Researcher: The target is a DUF4313 domain-containing protein from Bacillaceae.

Target sequence: MQIYFSPEFMNENAQVLNIVTDDNKPVGYMAFLMEETKKKMYVYGQLEEEGVYEDFKDLVKPYLQGLTKLKPGLEVFSYLTVGGKKIELEAKKKEEE

Starting binder: QRARLYRRLRERLERRGYETYVSLEVLDRISRVVEALPEEDEEEREHLETLREILLDAFEKSDAPYLREVAAFFREQ

Structure prediction before any mutation:
């Protein structure tokens, strides 16, 4: 199932994005917030259902990687839930270096 | 009482044609998560409180009146 970001609010420090299907049905949301002077980014997200969890990771990981590549040394805190249960993105292992 | 005020705000915004439930819901959900965190999760609480504050500040400075109204609601708590 294809899912997409649909912006609700965006500026240079904060983004609130709906997550929707092809049919424009909401399945969750994300907030990406930045404290650039402290080199921190905060990610909050919620998915309503587990059925799109893999698609959710495929949407979010490249987006985060793109944001962090432009600002080296940026520490990312994330709080992501599916059905009310906290989950982890698998971004802790580095293969290159 | 806060639940009633939240619901009235959401309904008023929707009637004005604002599609704002996500902006309101994000702040509400973050606040509820912070309130429910165990005391030993201090770092997580601090991060979520910082996240909430950044979002509130961004909404307060927004050109969109409904976002400023949403932020004011949570600042009054």

Modeller: All structures and binding outcomes here are computed predictions, not measurements.

Researcher: With the starting binder as the reference, what does E19H/E44Q/L51Y/Y66I do?

Modeller: It ranks far lower. In the reference, binder L51 nestles against target L33, Y42 and Y44, binder E44 forms a salt bridge with target K86, and binder Y66 hydrogen-bonds to target E8, which binder E19 only grazes. Tyrosine may crowd the leucine's site while E44Q and Y66I give up polar pairings, but the mutant cannot be placed reliably, so the cause stays open.

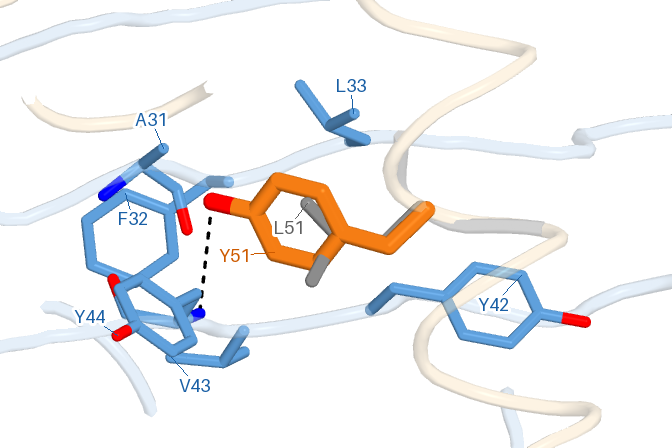
Binder edit L51Y, with the old side chain gray, the new one orange and target residues, including L33, Y42 and Y44, blue. These views use one predicted model apiece and draw its polar contacts as dashes; the description keeps to bonds found in a majority of the models.

Researcher: What about T20N/Y21L/V22A/V33T?

Modeller: This mutant is predicted to bind better and becomes the reference. Binder residue 20, previously almost out of contact, now hydrogen-bonds to target N18 and N24. Binder A22 keeps valine's contacts with target N18 and Y29 and adds backbone hydrogen bonds to E8 and N18, perhaps because a smaller side chain lets helix 2 approach. Binder T33 stays against target Y79 and adds a hydrogen bond to Y44, while binder L21 remains peripheral. No single edit can take the credit.

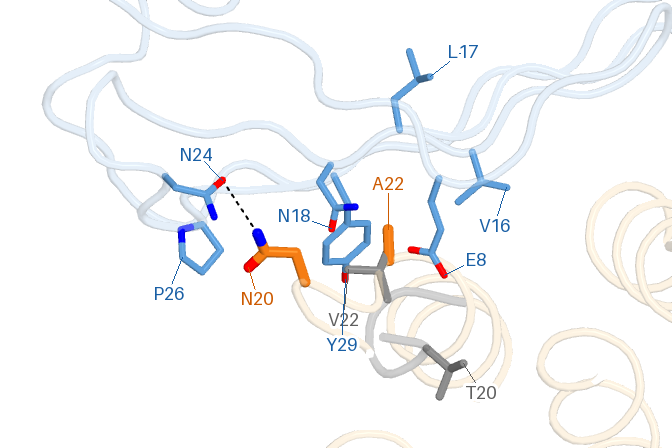
V22A and T20N, with target E8, N18, N24 and Y29.

Researcher: How does E44Y fare alone?

Modeller: It is computed to be unfavorable. The new tyrosine still meets target Y79, but replaces the salt bridge to target K86 with packing and a hydrogen bond. Binder V26 and R29 also lose contacts. A negative charge seems to suit that lysine better than a neutral ring.

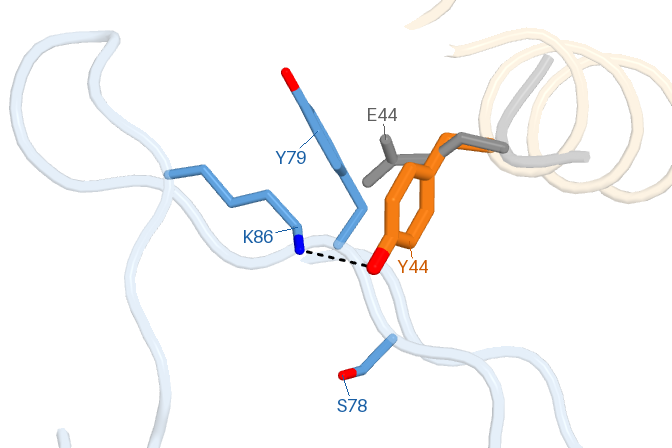
E44Y, with target S78, Y79 and K86.

Researcher: And E42R/I54G/L67H?

Modeller: It ranks higher and is carried forward as the reference. Glycine gives up most of binder I54's packing against target L33, E35 and Y42, yet binder V26 gains target V16 and Y44, and binder L55 gains target A31. Removing bulk may let the helices settle against the strands, though some backbone hydrogen bonds go. Binder residue 42 has no lasting contact either way, and 67 stays on target F9. The three effects cannot be separated.

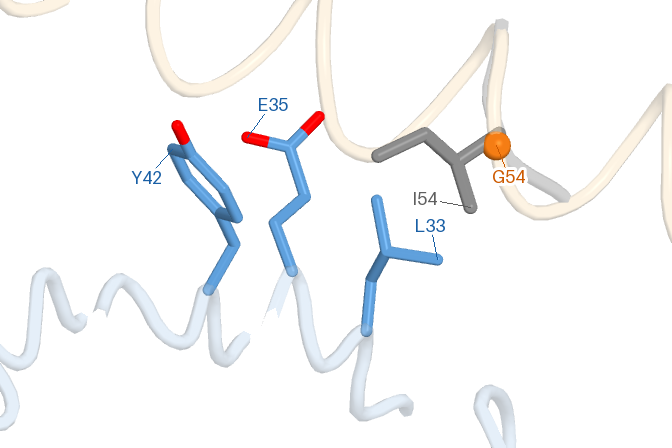
I54G, with target L33, E35 and Y42.

Researcher: What happens with L21F/E25P/E44Y/L51Q?

Modeller: It is far less likely to bind, by the model, and no dependable arrangement emerges. L51Q puts a polar amide where leucine meets target L33, Y42, V43 and Y44. Proline replaces a glutamate resting on target Y29 and could distort helix 2, while E44Y is already unfavorable alone. L21F alters only a marginal contact.

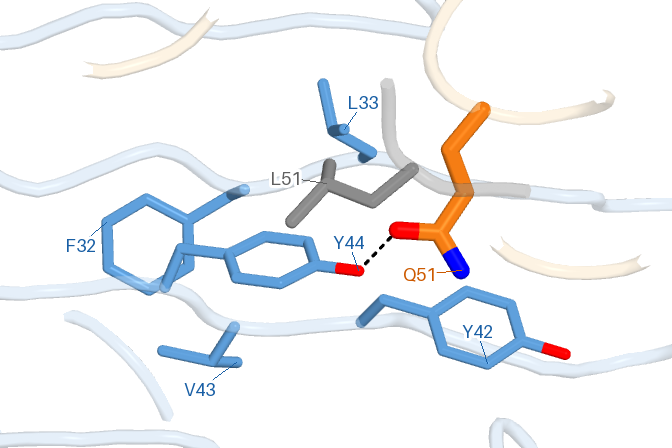
L51Q, with target L33, Y42, V43 and Y44.

Researcher: How about L51A/A58L/H67N?

Modeller: That combination is predicted to be damaging. Of binder L51's partners, alanine reaches only target Y42, and binder A22, V26 and L55 lose packing too. Binder residues 58 and 67 both stay on target F9, with the new leucine also reaching N13. An underfilled hydrophobic site at 51 is a plausible cause, though that edit is not isolated.

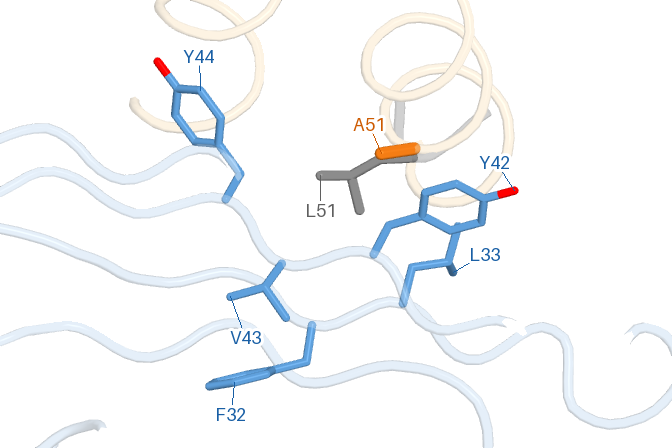
L51A, with target L33, Y42, V43 and Y44.

Researcher: What does N20S do?

Modeller: It is predicted to be tolerated, ranking about level, so the reference stays. Asparagine lies against target N18 and P26, whereas serine hydrogen-bonds to target E8 and N18. Binder A22 also stops packing against N18. The polar gains may simply offset the lost packing.

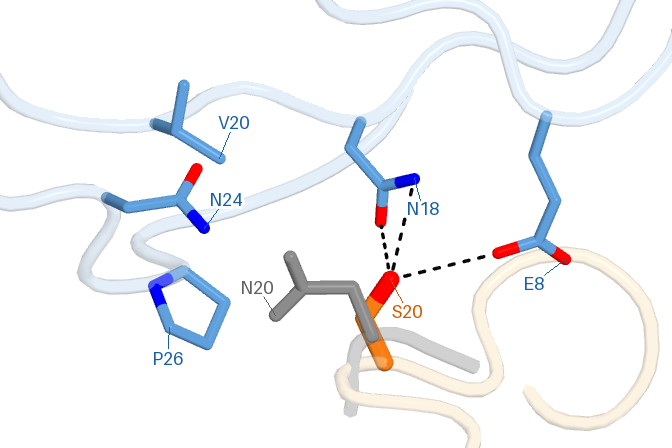
N20S, with target E8, N18 and P26.

Researcher: And L21M/T33I/F59I?

Modeller: It ranks about the same and is not kept. Binder I33 trades threonine's hydrogen bond to target Y44 for packing, binder I59 keeps target F9 but loses V16, and binder M21 stays peripheral. Backbone hydrogen bonds to target N18 return as binder V26 loses some packing. The hydroxyl at 33 appears dispensable in this combination.

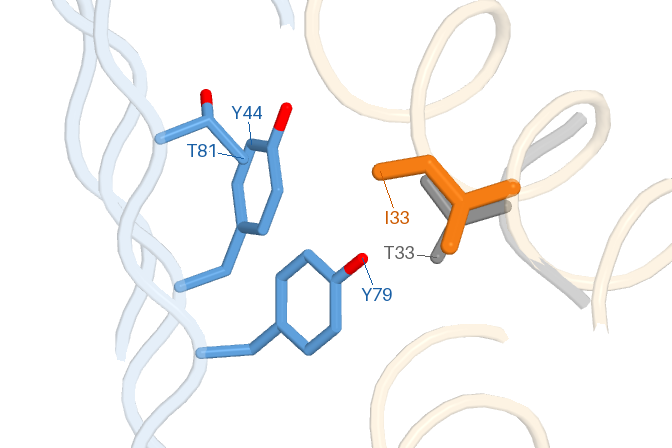
T33I, with target Y44, Y79 and T81.

Researcher: Where does L13F/N20S/L21Y/H67L rank?

Modeller: Lower than the reference. Binder S20 hydrogen-bonds to target N18 but leaves P26. Binder residue 13 remains off the interface, 21 at its fringe and 67 against target F9. Elsewhere, binder V26 loses target V16, and binder Y66 stops packing against target E8. Since N20S alone is tolerated, the other edits or their combination probably carry the cost.

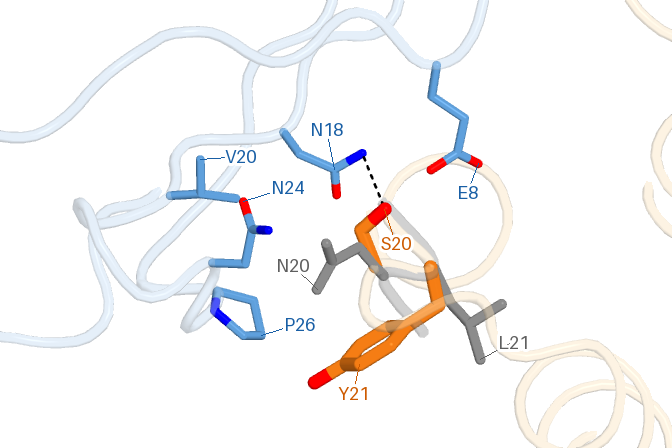
N20S and L21Y, with target E8, N18 and P26.

Researcher: What about E19R/N20S/L21Y/H67L?

Modeller: It is predicted to bind worse. Binder residue 19 loses its faint touch on target N24, and binder S20 and Y21 only skim the surface, without asparagine's packing against target N18 and P26. Binder L67 keeps target F9, but neighboring Y66 again loses packing with target E8. A loosened binder loop may contribute.

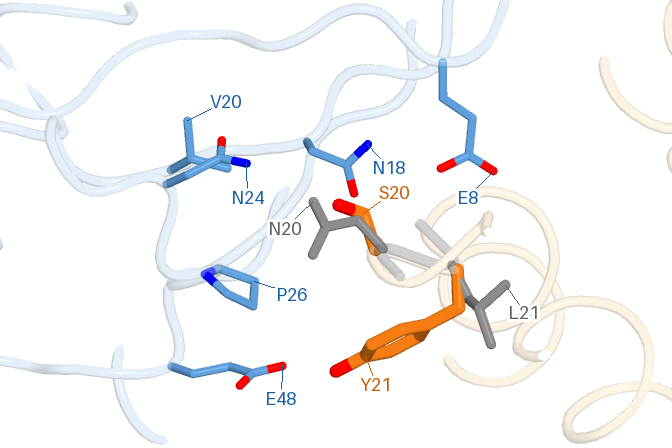
N20S and L21Y, with target E8, N18, P26 and E48.

Researcher: How does L21E/R29L/E44D/F59M compare?

Modeller: It is computed to be unfavorable. Binder D44 preserves the salt bridge, and binder L29 keeps target Y29 and Y44 while adding Q46. However, binder M59 loses target V16, binder T33 loses its hydrogen bond, and binder E21 brings a negative charge near target E8. Any of these could matter.

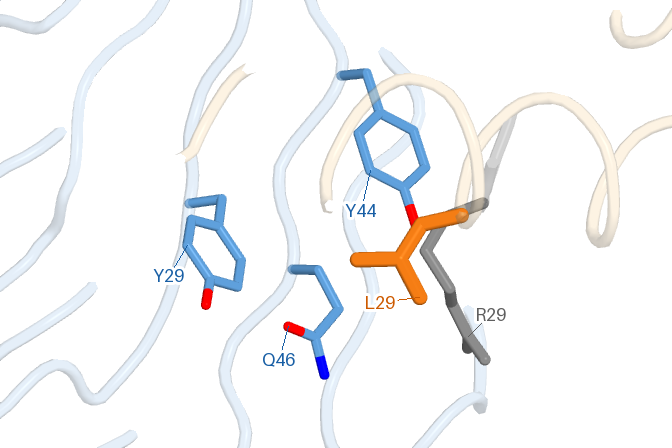
R29L, with target Y29, Y44 and Q46.

Researcher: And N20T/L21Y/A22V/H67L, which restores four starting residues?

Modeller: The model makes it less likely to bind. Binder T20 gives up target N18 and P26, while binder residues 21 and 67 change little in their contacts. Binder V22 keeps the backbone hydrogen bond to target E8, but binder V26 loses target V16 and A31, and binder L55 also loses A31. That fits the idea that bulk at 22 hinders seating, without proving it.

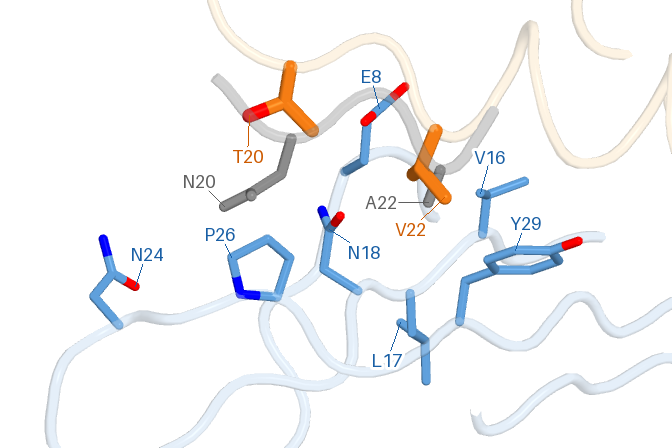
A22V and N20T, with target E8, N18, P26 and Y29.

Researcher: What does N20L do?

Modeller: It is predicted to be advantageous, and this mutant becomes the reference. Leucine retains the contacts with target N18 and P26 and also reaches target V20, while binder A22 regains its backbone hydrogen bond to N18. Here the gain belongs to one edit, probably because valine and proline offer a nonpolar patch that leucine covers better than an amide does.

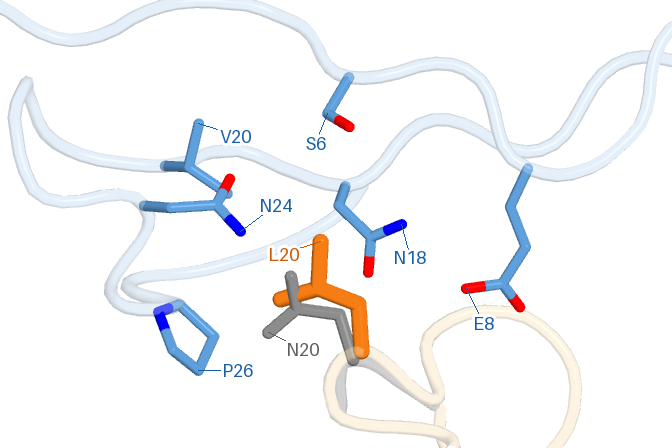
N20L, with target N18, V20 and P26.

Researcher: How does R29A fare?

Modeller: It ranks lower. Arginine spans target Y29 and Y44, whereas alanine reaches only Y44. Farther away, binder E44 loses target Y79 and its salt bridge to K86, and binder H47 shifts from target Y42 toward K38 and K40. The long side chain may help hold both helices in position.

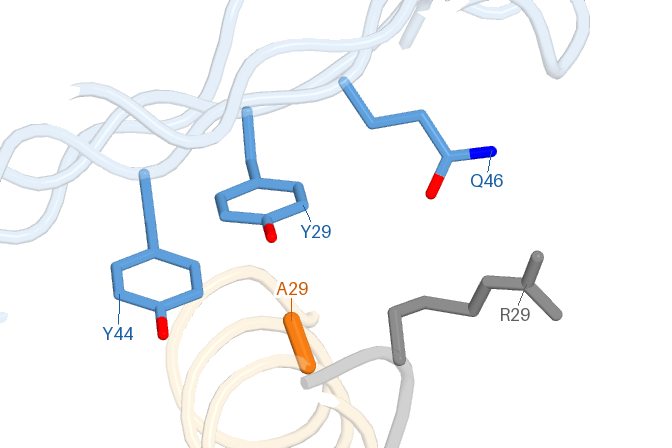
R29A, with target Y29, Y44 and Q46.

Researcher: What about A22Y/R29I/T33L/T50Y?

Modeller: It is predicted to bind far worse. Binder Y22 reaches target P26 but loses the backbone hydrogen bond to N18, and binder L20 comes off target V20 and P26, as though the ring displaces it. Binder L33 packs against target Y44 instead of hydrogen-bonding, while binder I29 and Y50 keep their predecessors' partners. Crowding at 22 is plausible, but the other edits may share the blame.

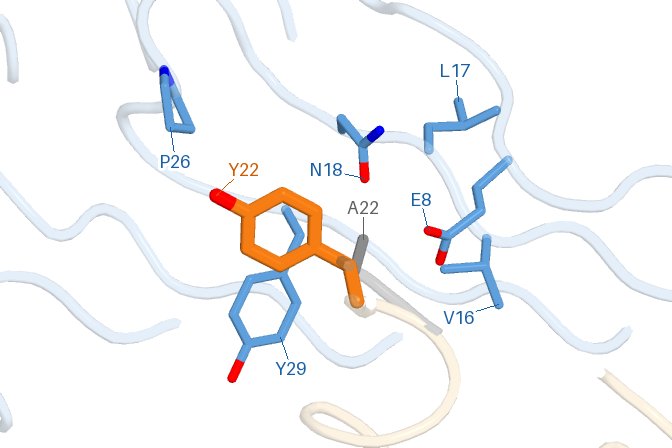
A22Y, with target E8, N18, P26 and Y29.

Researcher: And A22Q/E25L/Y66H?

Modeller: That is computed to be strongly unfavorable. Binder Q22 lacks alanine's backbone hydrogen bonds to target E8 and N18, and binder L20 loses its packing. Binder H66 no longer holds target E8 as tyrosine does. E25L removes a negative charge near target E48 but nearly abandons target Y29, so any electrostatic relief appears outweighed.

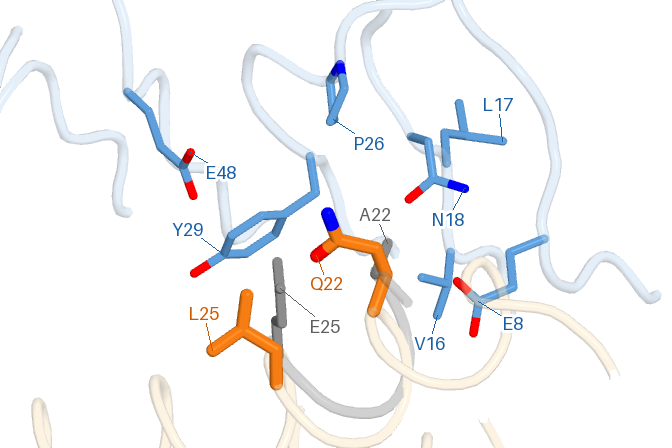
A22Q and E25L, with target E8, N18, Y29 and E48.

Researcher: What happens with I30P?

Modeller: It is predicted to be severely damaging. Isoleucine rests against target Y44 from within helix 2, and the mutant has no trustworthy placement. Proline lacks the backbone amide hydrogen a helix needs, so it probably disrupts the segment that also presents binder V26, R29 and T33.

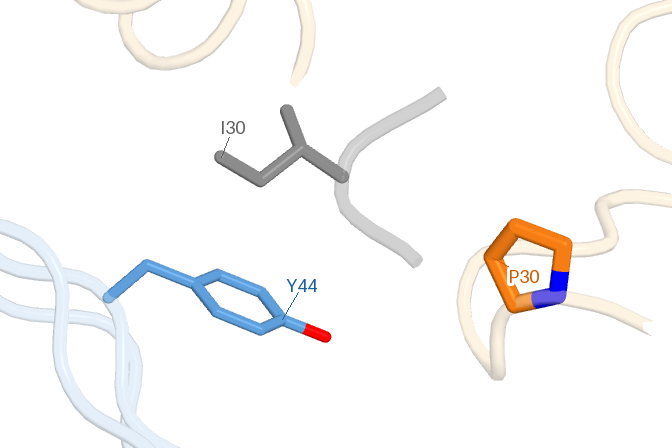
I30P laid onto the reference's pose, with target Y44.

Researcher: How does L20M/V26L/S62Y compare?

Modeller: It ranks lower. Binder M20 exchanges target P26 for N24, binder L26 adds target M30, and binder Y62 packs against target F9, which serine only brushes. Meanwhile, binder A22 loses its backbone hydrogen bond to target N18, and binder R29 loses target Y29. Extra bulk may disturb the fit, but the contacts give no clear explanation.

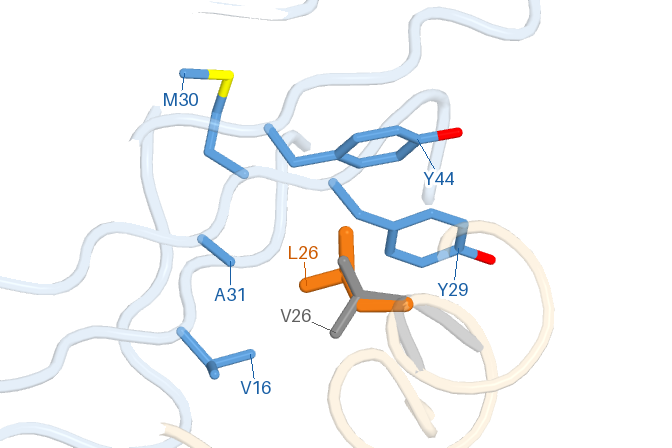
V26L, with target V16, Y29, M30, A31 and Y44.

Researcher: Which design ranks highest overall?

Modeller: The reference established by N20L, which is predicted to bind far better than the start. Relative to that start, it carries T20L/Y21L/V22A/V33T/E42R/I54G/L67H.

Final binder: QRARLYRRLRERLERRGYELLASLEVLDRISRTVEALPEEDREEREHLETLREGLLDAFEKSDAPYHREVAAFFREQ

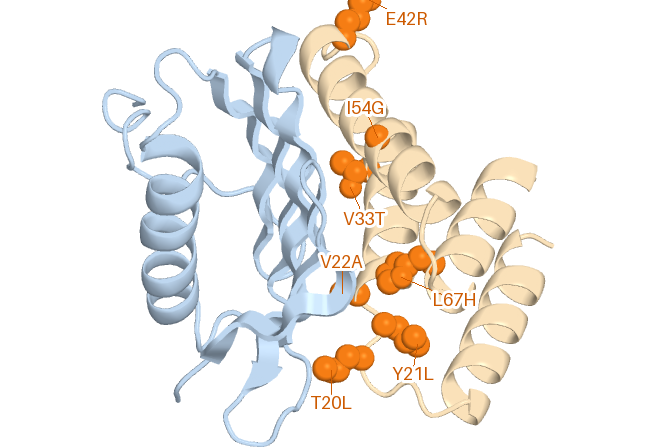
The final complex, with the target pale blue, the binder pale orange and side chains that differ from the start as orange spheres.

Researcher: What does this target want from a binder?

Modeller: The predictions favor close, largely nonpolar packing across its strands. Binder V26, I30, L48, L51 and L55 cover the surface around target A31, L33, Y42 and Y44, while binder A58, F59 and H67 meet target F9. Single edits support leucine at binder 20 for target V20 and P26, a long side chain at binder 29 across target Y29 and Y44, and an acid at binder 44 facing target K86.

With less certainty, since the edits come in groups, they favor alanine at binder 22 with its backbone bonded to target E8 and N18, leucine at binder 51, little bulk at 54, and tyrosine at 66 beside target E8. Binder 33 appears to accept threonine or isoleucine. The predictions argue against proline within helix 2 and, more tentatively, against larger residues at binder 22 and small, polar or aromatic replacements at binder 51.